Client: The target is the phage gp6-like head-tail connector protein: MMISIEDIRNNCRIDDDSEDDLLRIYLAAAQETVKQFTGRNWYENEVPDTDPTGMLYNSAVDMAMLLLTANWYKNREAVSAINSAWLPFGVGFLLQPYRIMWGDS

My starting binder is: SPKIIVKSAFREGDIVVVAFRIEGYDAIFIAVLYKGKIVLYIIRVKDLDLLEEVKRLVKEREDEIKKILEEVYKNN

The predicted pose of the binder on its target:
Amino acid sequence: MMISIEDIRNNCRIDDDSEDDLLRIYLAAAQETVKQFTGRNWYENEVPDTDPTGMLYNSAVDMAMLLLTANWYKNREAVSAINSAWLPFGVGFLLQPYRIMWGDS
Amino acid sequence: SPKIIVKSAFREGDIVVVAFRIEGYDAIFIAVLYKGKIVLYIIRVKDLDLLEEVKRLVKEREDEIKKILEEVYKNN
């Protein structure tokens, strides 16, 4: 359900594992972006009963993470400590339906 | 100086992830530490007129952010 490093490699057209350390950073950042943007925890297999707003990863969120990681990979040589202040247009569109509307957490 | 407010902090293996905001700014930041490398992203800024100021603040406080990441690494 959730994307893998191999999925990121394929999406970015990377032929080997020489940049996997960088891609792990990107994946971790993408997962946290999804969490912070939506206000929800995301799970691969089941949502714990203790988390009433949790959701399972799905294809829309997976695509959002692929867009994020591809964007960061494309700009990896020019990356400063600060990337774009806005999510790529497609990312916000994909994640918006899953945002919790009750808080600014 | 405005406080860094941690929203989420965890370690998964050797990767540390911290989401935070800075008091007084409507922005969310994500910092990742892995194998001594730190990458930071601004993932939300409601007021684009403040973007350059927010970038400057993060740059000024990079050492403080690094210490937060290292503390999470050590304590988890």
């Amino acid at each position: 359900m959730m994307i893998s490093i191999e999925d990121i490699r394929n999406n970015c057209r990377i032929d080997d594992d020489s940049e996997d350390d960088l891609l792990r950073i990107y994946l971790a950042a993408a997962q946290e972006t999804v969490k912070q943007f939506t206000g929800r925890n995301w799970y691969e297999n089941e949502v714990p009963d203790t988390d009433p707003t949790g959701m399972l990863y799905n294809s829309a969120v997976d695509m959002a993470m692929l867009l994020l990681t591809a964007n960061w990979y494309k700009n990896r040589e020019a990356v400063s400590a600060i990337n774009s202040a806005w999510l790529p247009f497609g990312v916000g569109f994909l994640l918006q339906p899953y945002r919790i509307m009750w808080g600014d957490s | 100086s405005p406080k860094i407010i941690v929203k989420s902090a965890f370690r998964e293996g050797d990767i540390v992830v911290v989401a935070f905001r800075i008091e007084g700014y409507d922005a969310i930041f994500i910092a990742v530490l892995y194998k001594g490398k730190i990458v930071l992203y601004i993932i939300r800024v409601k007021d684009l007129d403040l973007l350059e100021e927010v970038k400057r603040l993060v740059k000024e406080r990079e050492d403080e952010i690094k210490k937060i990441l290292e503390e999470v690494y050590k304590n988890n």

Consultant: Every structure and outcome here is predicted, and none comes from measurement.

Client: Binder Ile30 rests against target Ala29, Glu32 and Thr33, and binder Val45 against target Ala85. Would I30M with V45I make a stronger or weaker candidate?

Consultant: Much weaker, the predictions suggest. No reliable binding arrangement emerges. Either larger side chain might crowd the interface.

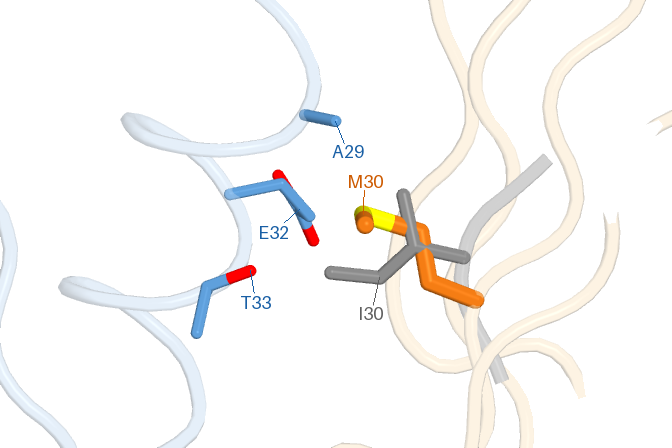
I30M, with the old side chain gray, the new one orange, and target Ala29, Glu32 and Thr33 blue. In every panel, a dashed line is a polar contact in that particular model; the discussion ignores those that don't recur across predictions.

Client: Binder Tyr34 hydrogen-bonds to target Asp21 and touches Arg24 and Ile25, while binder Lys55 meets target Ile82. Where does Y34T with K55H land relative to the start?

Consultant: Below it, as modelled. The binder shifts, its Thr34 only grazes target Ile25, and its His55 hydrogen-bonds to target Ser84. Binder Lys35 loses its salt bridge to target Asp21. Threonine may be too short to replace the ring.

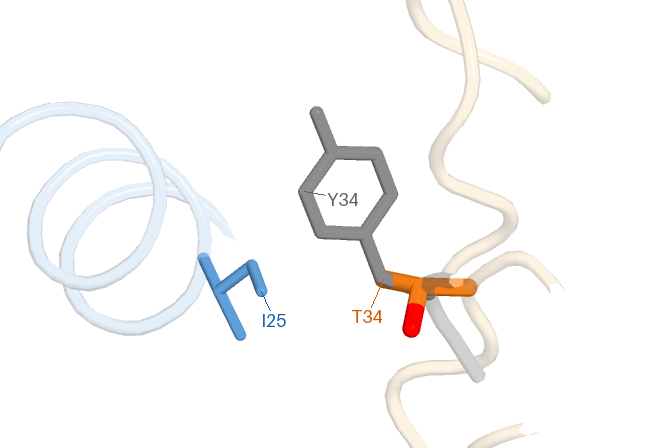
Y34T near target Ile25, with the old binder overlaid on the new pose.

Client: On the binder's first strand, Lys7 brushes target Gln36 and Asp104, and Ser8 hydrogen-bonds to target Glu32 and Lys35. I need something at least as good as the start. Does K7N with S8Y qualify?

Consultant: No, it is predicted to fall far short, with no convincing complex. Tyrosine may not fit serine's small polar niche, though K7N could contribute.

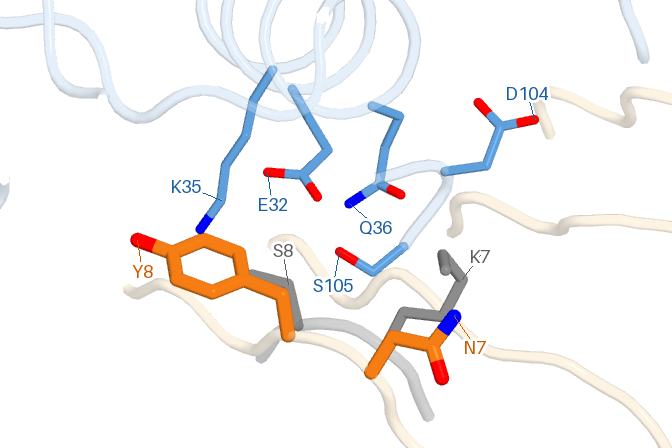
S8Y and K7N with target Glu32, Lys35, Gln36 and Asp104.

Client: Binder Ile28 lies against target Gln36, and binder Glu62 hardly reaches target Ala81. Is I28Q with E62F stronger or weaker?

Consultant: Neither; it is predicted to be equivalent, so the start stays. Binder Gln28 skims target Gln36 and Ser105, and binder Phe62 finds no lasting partner. Both positions seem peripheral.

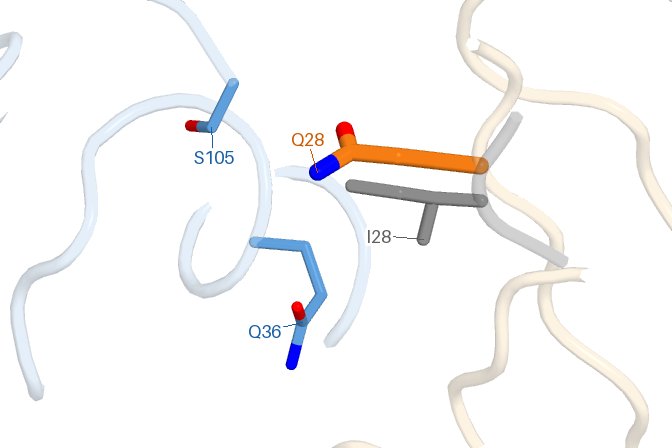
I28Q with target Gln36 and Ser105.

Client: Val39, on the binder's fourth strand, touches target Ile25, and its helical Leu48 touches target Trp86. Where does V39Q with L48K land?

Consultant: Above the start in the predictions, so this becomes the working design. Binder Gln39 still meets target Ile25, while binder Lys48 has no steady contact. The contacts don't explain the gain.

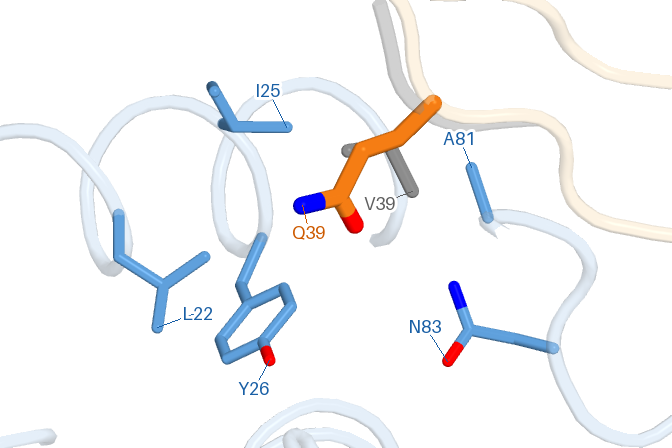
V39Q with target Leu22, Ile25, Tyr26 and Asn83.

Client: Binder Leu40 touches target Ile82 and pairs backbones with target Ala81 and Asn83. Binder Tyr41 meets target Ala29, Trp72 and Asn83. Does L40H with Y41R at least match the working design?

Consultant: No, it falls far short, and no dependable complex is predicted. These more polar side chains probably suit this largely hydrophobic patch poorly.

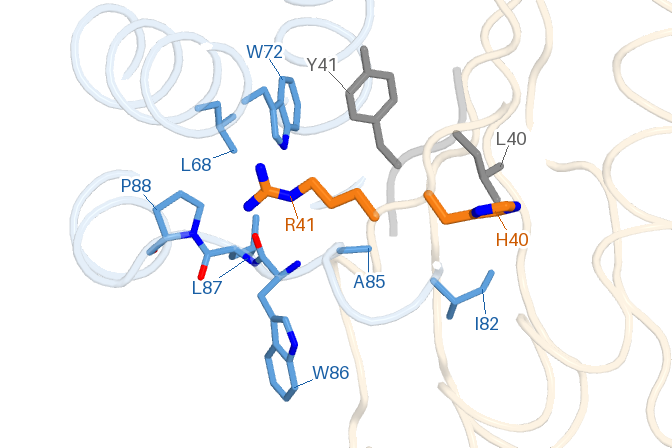
Y41R and L40H with target Trp72, Ile82 and Trp86.

Client: In the binder's loops, Lys35 forms a salt bridge with target Asp21, and Val45 touches target Ala85. Would K35M with V45I be stronger or weaker?

Consultant: Much weaker, by prediction. Binder Ile45 reaches target Trp86, but binder Met35 holds nothing steadily. The lost charge pair is a plausible cause, though V45I is never seen alone.

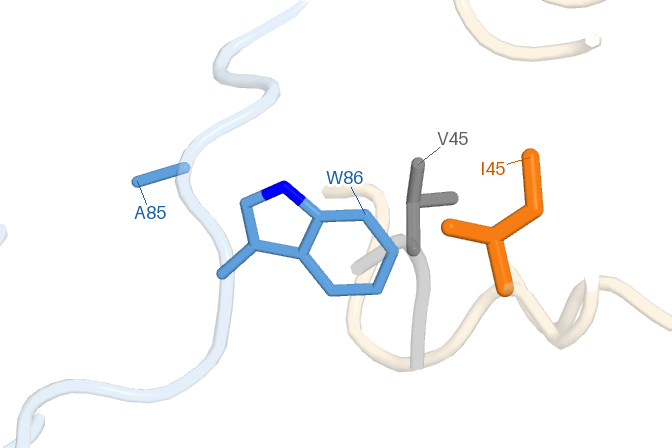
V45I with target Ala85 and Trp86.

Client: Binder Lys7 grazes target Gln36, and binder Arg44 sits near target Arg99, another positive charge. Where does K7H with R44W land?

Consultant: Far below the working design, as computed. Binder His7 still grazes target Gln36, and binder Trp44 finds no stable contact. Removing the repulsion is apparently not enough, and the bulky ring may fit badly.

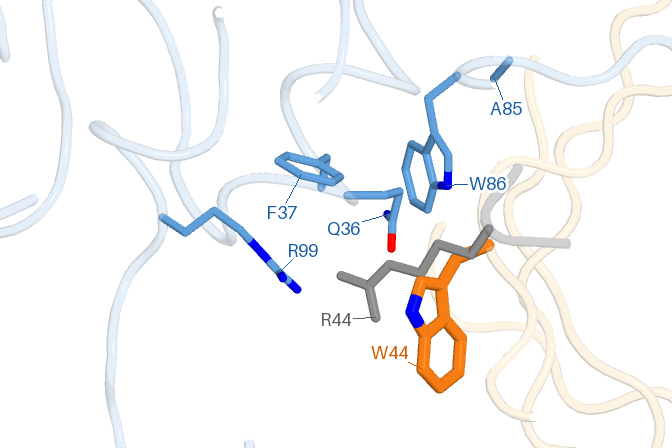
R44W with target Phe37, Trp86 and Arg99.

Client: Binder Tyr34 covers target Asp21, Arg24 and Ile25, and binder Ile43 touches target Thr33. Does Y34K with I43Q clear the working design's bar?

Consultant: No, it is predicted to miss widely. The binder has no trustworthy placement, perhaps because both changes give up nonpolar packing.

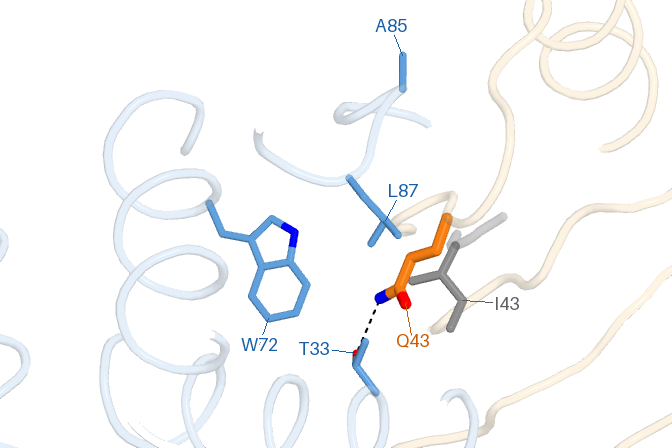
I43Q with target Thr33, Trp72, Ala85 and Leu87.

Client: Binder Phe10 scarcely meets target Glu32, and binder Arg44 remains near target Arg99. Would F10R with R44M be stronger or weaker?

Consultant: Stronger, the predictions suggest, and both changes carry forward. Binder Arg10 forms a salt bridge with target Glu32, despite nearby target Lys35. Binder Met44 settles against target Phe37 and Trp86. Either the charge pair or the trade of repulsion for packing could be responsible.

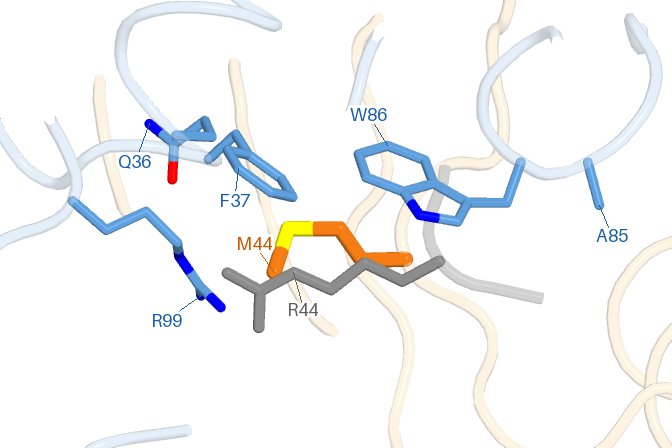
R44M with target Phe37, Trp86 and Arg99.

Client: Binder Ile30 presses on target Glu32 and Thr33, while binder Val45 skims target Ala85 and Trp86. Where does I30N with V45M land?

Consultant: Far below the working design, as modelled. Binder Asn30 hydrogen-bonds to the backbone of target Ala29 but leaves Thr33, and binder Met45 just brushes target Trp86. The new bond may not repay the cost of burying a polar group.

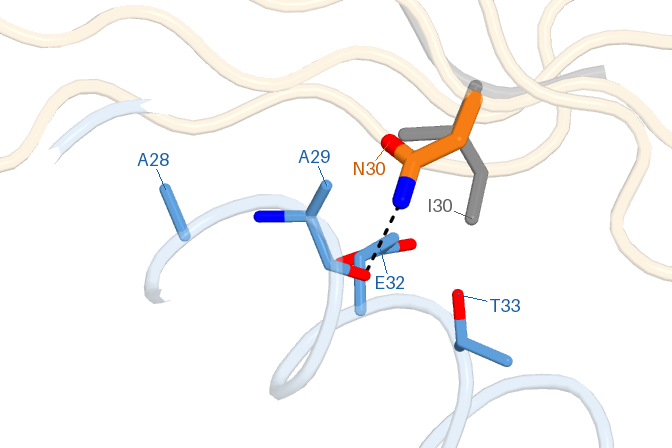
I30N with target Ala29, Glu32 and Thr33.

Client: Binder Ile42 touches target Ile82, and binder Glu62 has no regular partner. Does I42M with E62I clear the bar?

Consultant: Yes, it is a predicted match, though it isn't kept. Binder Met42 moves to target Ala85, and binder Ile62 stays unengaged. Binder Phe29 and Lys59 pick up target Ile82, possibly compensating.

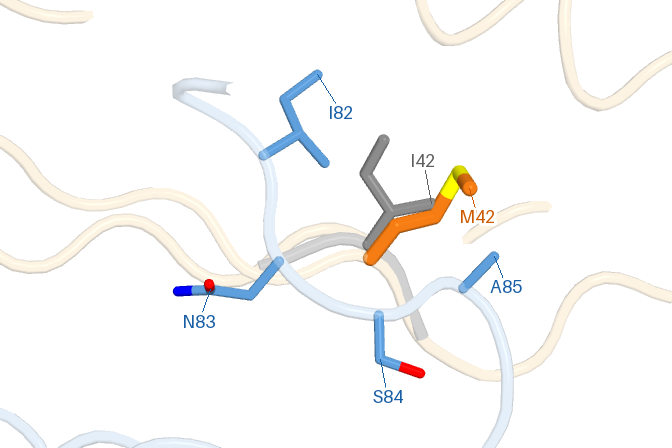
I42M with target Ile82 and Ala85.

Client: Binder Ile42 still meets target Ile82, and binder Met44 meets target Phe37 and Trp86. Would I42S with M44I be stronger or weaker?

Consultant: Stronger, by prediction, and it becomes the working design. The binder repositions. Its Ser42 hydrogen-bonds to target Thr33 and touches Trp72, and its Ile44 lies against target Thr33, Gln36 and Phe37. Binder Arg10 also bonds to the backbone of target Ala28. Together, the changes may seat the sheet better on the target helix.

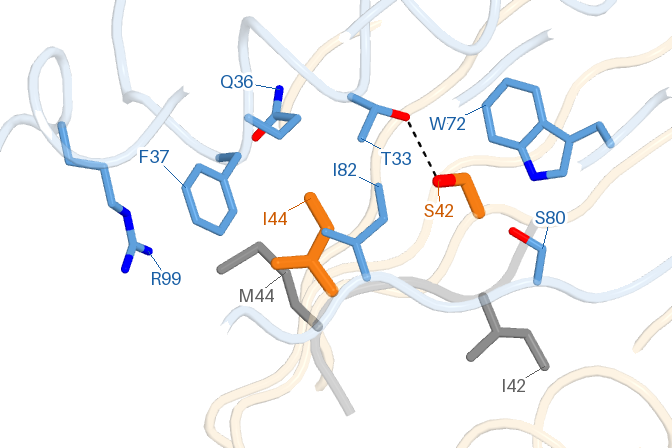
M44I and I42S with target Thr33, Gln36, Phe37 and Trp72.

Client: Binder Ile28 touches target Gln36, and Leu51, in the binder's helix, touches target Ala81 and Trp86. Where does I28N with L51F land?

Consultant: On par in the predictions, and it isn't adopted. Binder Asn28 only grazes target Gln36, and binder Phe51 retains just target Ala81. The lost contacts seem dispensable.

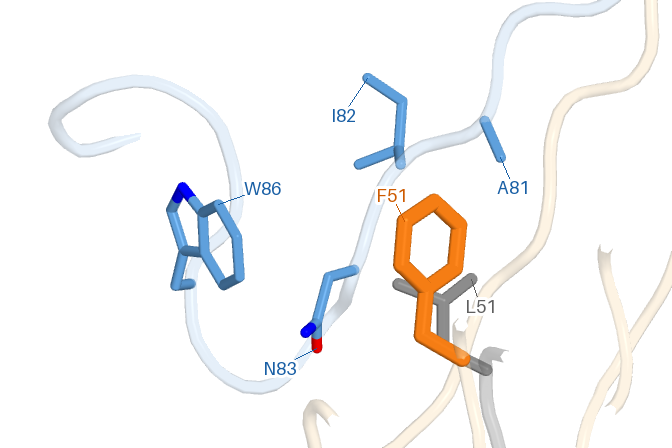
L51F with target Ala81 and Trp86.

Client: Binder Val32 sits against target Ile25 and Ala29. Binder Tyr41 now touches target Val79 and pairs backbones with target Ala78 and Ser80. Does V32K with Y41W clear the bar?

Consultant: No, it is predicted to fall far short. The binder moves, its Lys32 only brushes target Tyr26 and Arg76, and its Trp41 has no steady contact. A charge facing a hydrophobic patch, a larger ring disturbing the strand pairing, or both could explain it.

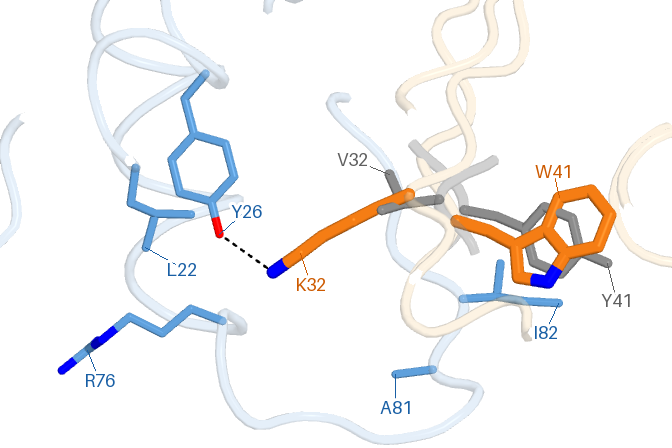
Y41W and V32K with target Tyr26, Arg76 and Ile82, the old binder overlaid on the new pose.

Client: Binder Val45 makes a backbone hydrogen bond with target Ile82, and binder Lys48 now touches target Trp86. Would V45Y with K48P be stronger or weaker?

Consultant: Neither; it is computed to be equivalent and isn't kept. Binder Tyr45 retains that bond, adds backbone bonding to target Ser84, and covers target Ala81, Ile82 and Asn83. Binder Pro48 merely skims target Asn83, so gains and losses may cancel.

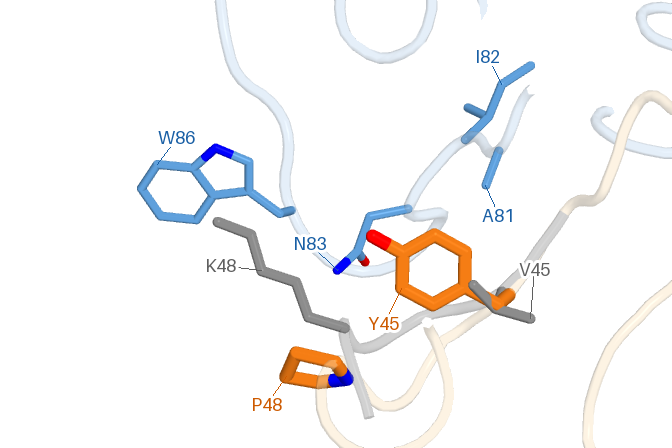
V45Y and K48P with target Ala81, Ile82, Asn83 and Trp86.

Client: Which design is best overall?

Consultant: The one carrying F10R, V39Q, I42S, R44I and L48K, predicted to be far better than the start: SPKIIVKSARREGDIVVVAFRIEGYDAIFIAVLYKGKIQLYSIIVKDKDLLEEVKRLVKEREDEIKKILEEVYKNN

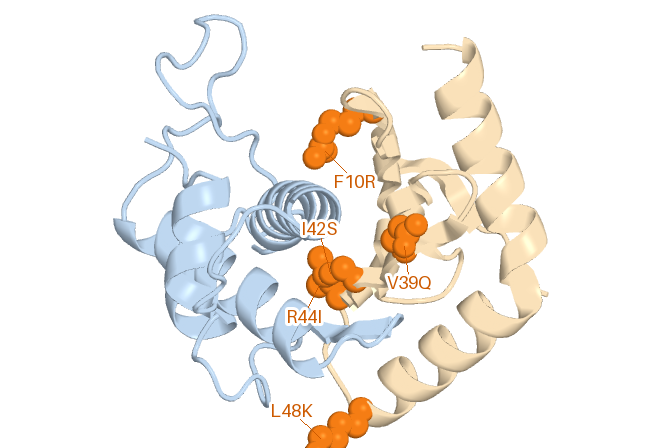
The final complex, with the target pale blue, the binder pale orange and the changed side chains as orange spheres.

Client: What does this target want from a binder?

Consultant: The predictions favor a sheet with compact hydrophobic side chains facing the target helix: binder Val32 on target Ile25 and Ala29, binder Ile30 on target Glu32 and Thr33, and binder Ile44 by target Phe37. Polar partners surround them, with binder Ser8 and Arg10 engaging target Glu32, binder Ser42 bonding to target Thr33, and binder Tyr34 to target Asp21. Along the sheet's edge, binder Tyr41, Ile43 and Val45 pair backbones with the target from Ala78 to Ile82.

Binder positions 28, 51 and 62 appear tolerant. Because the changes come in pairs, individual blame is uncertain. Still, the predictions disfavor designs with large rings at binder positions 8 or 44, methionine or asparagine at 30, lysine at 32, more polar residues at 40 or 43, or replacements for the binder's Tyr34, Lys35 or Tyr41.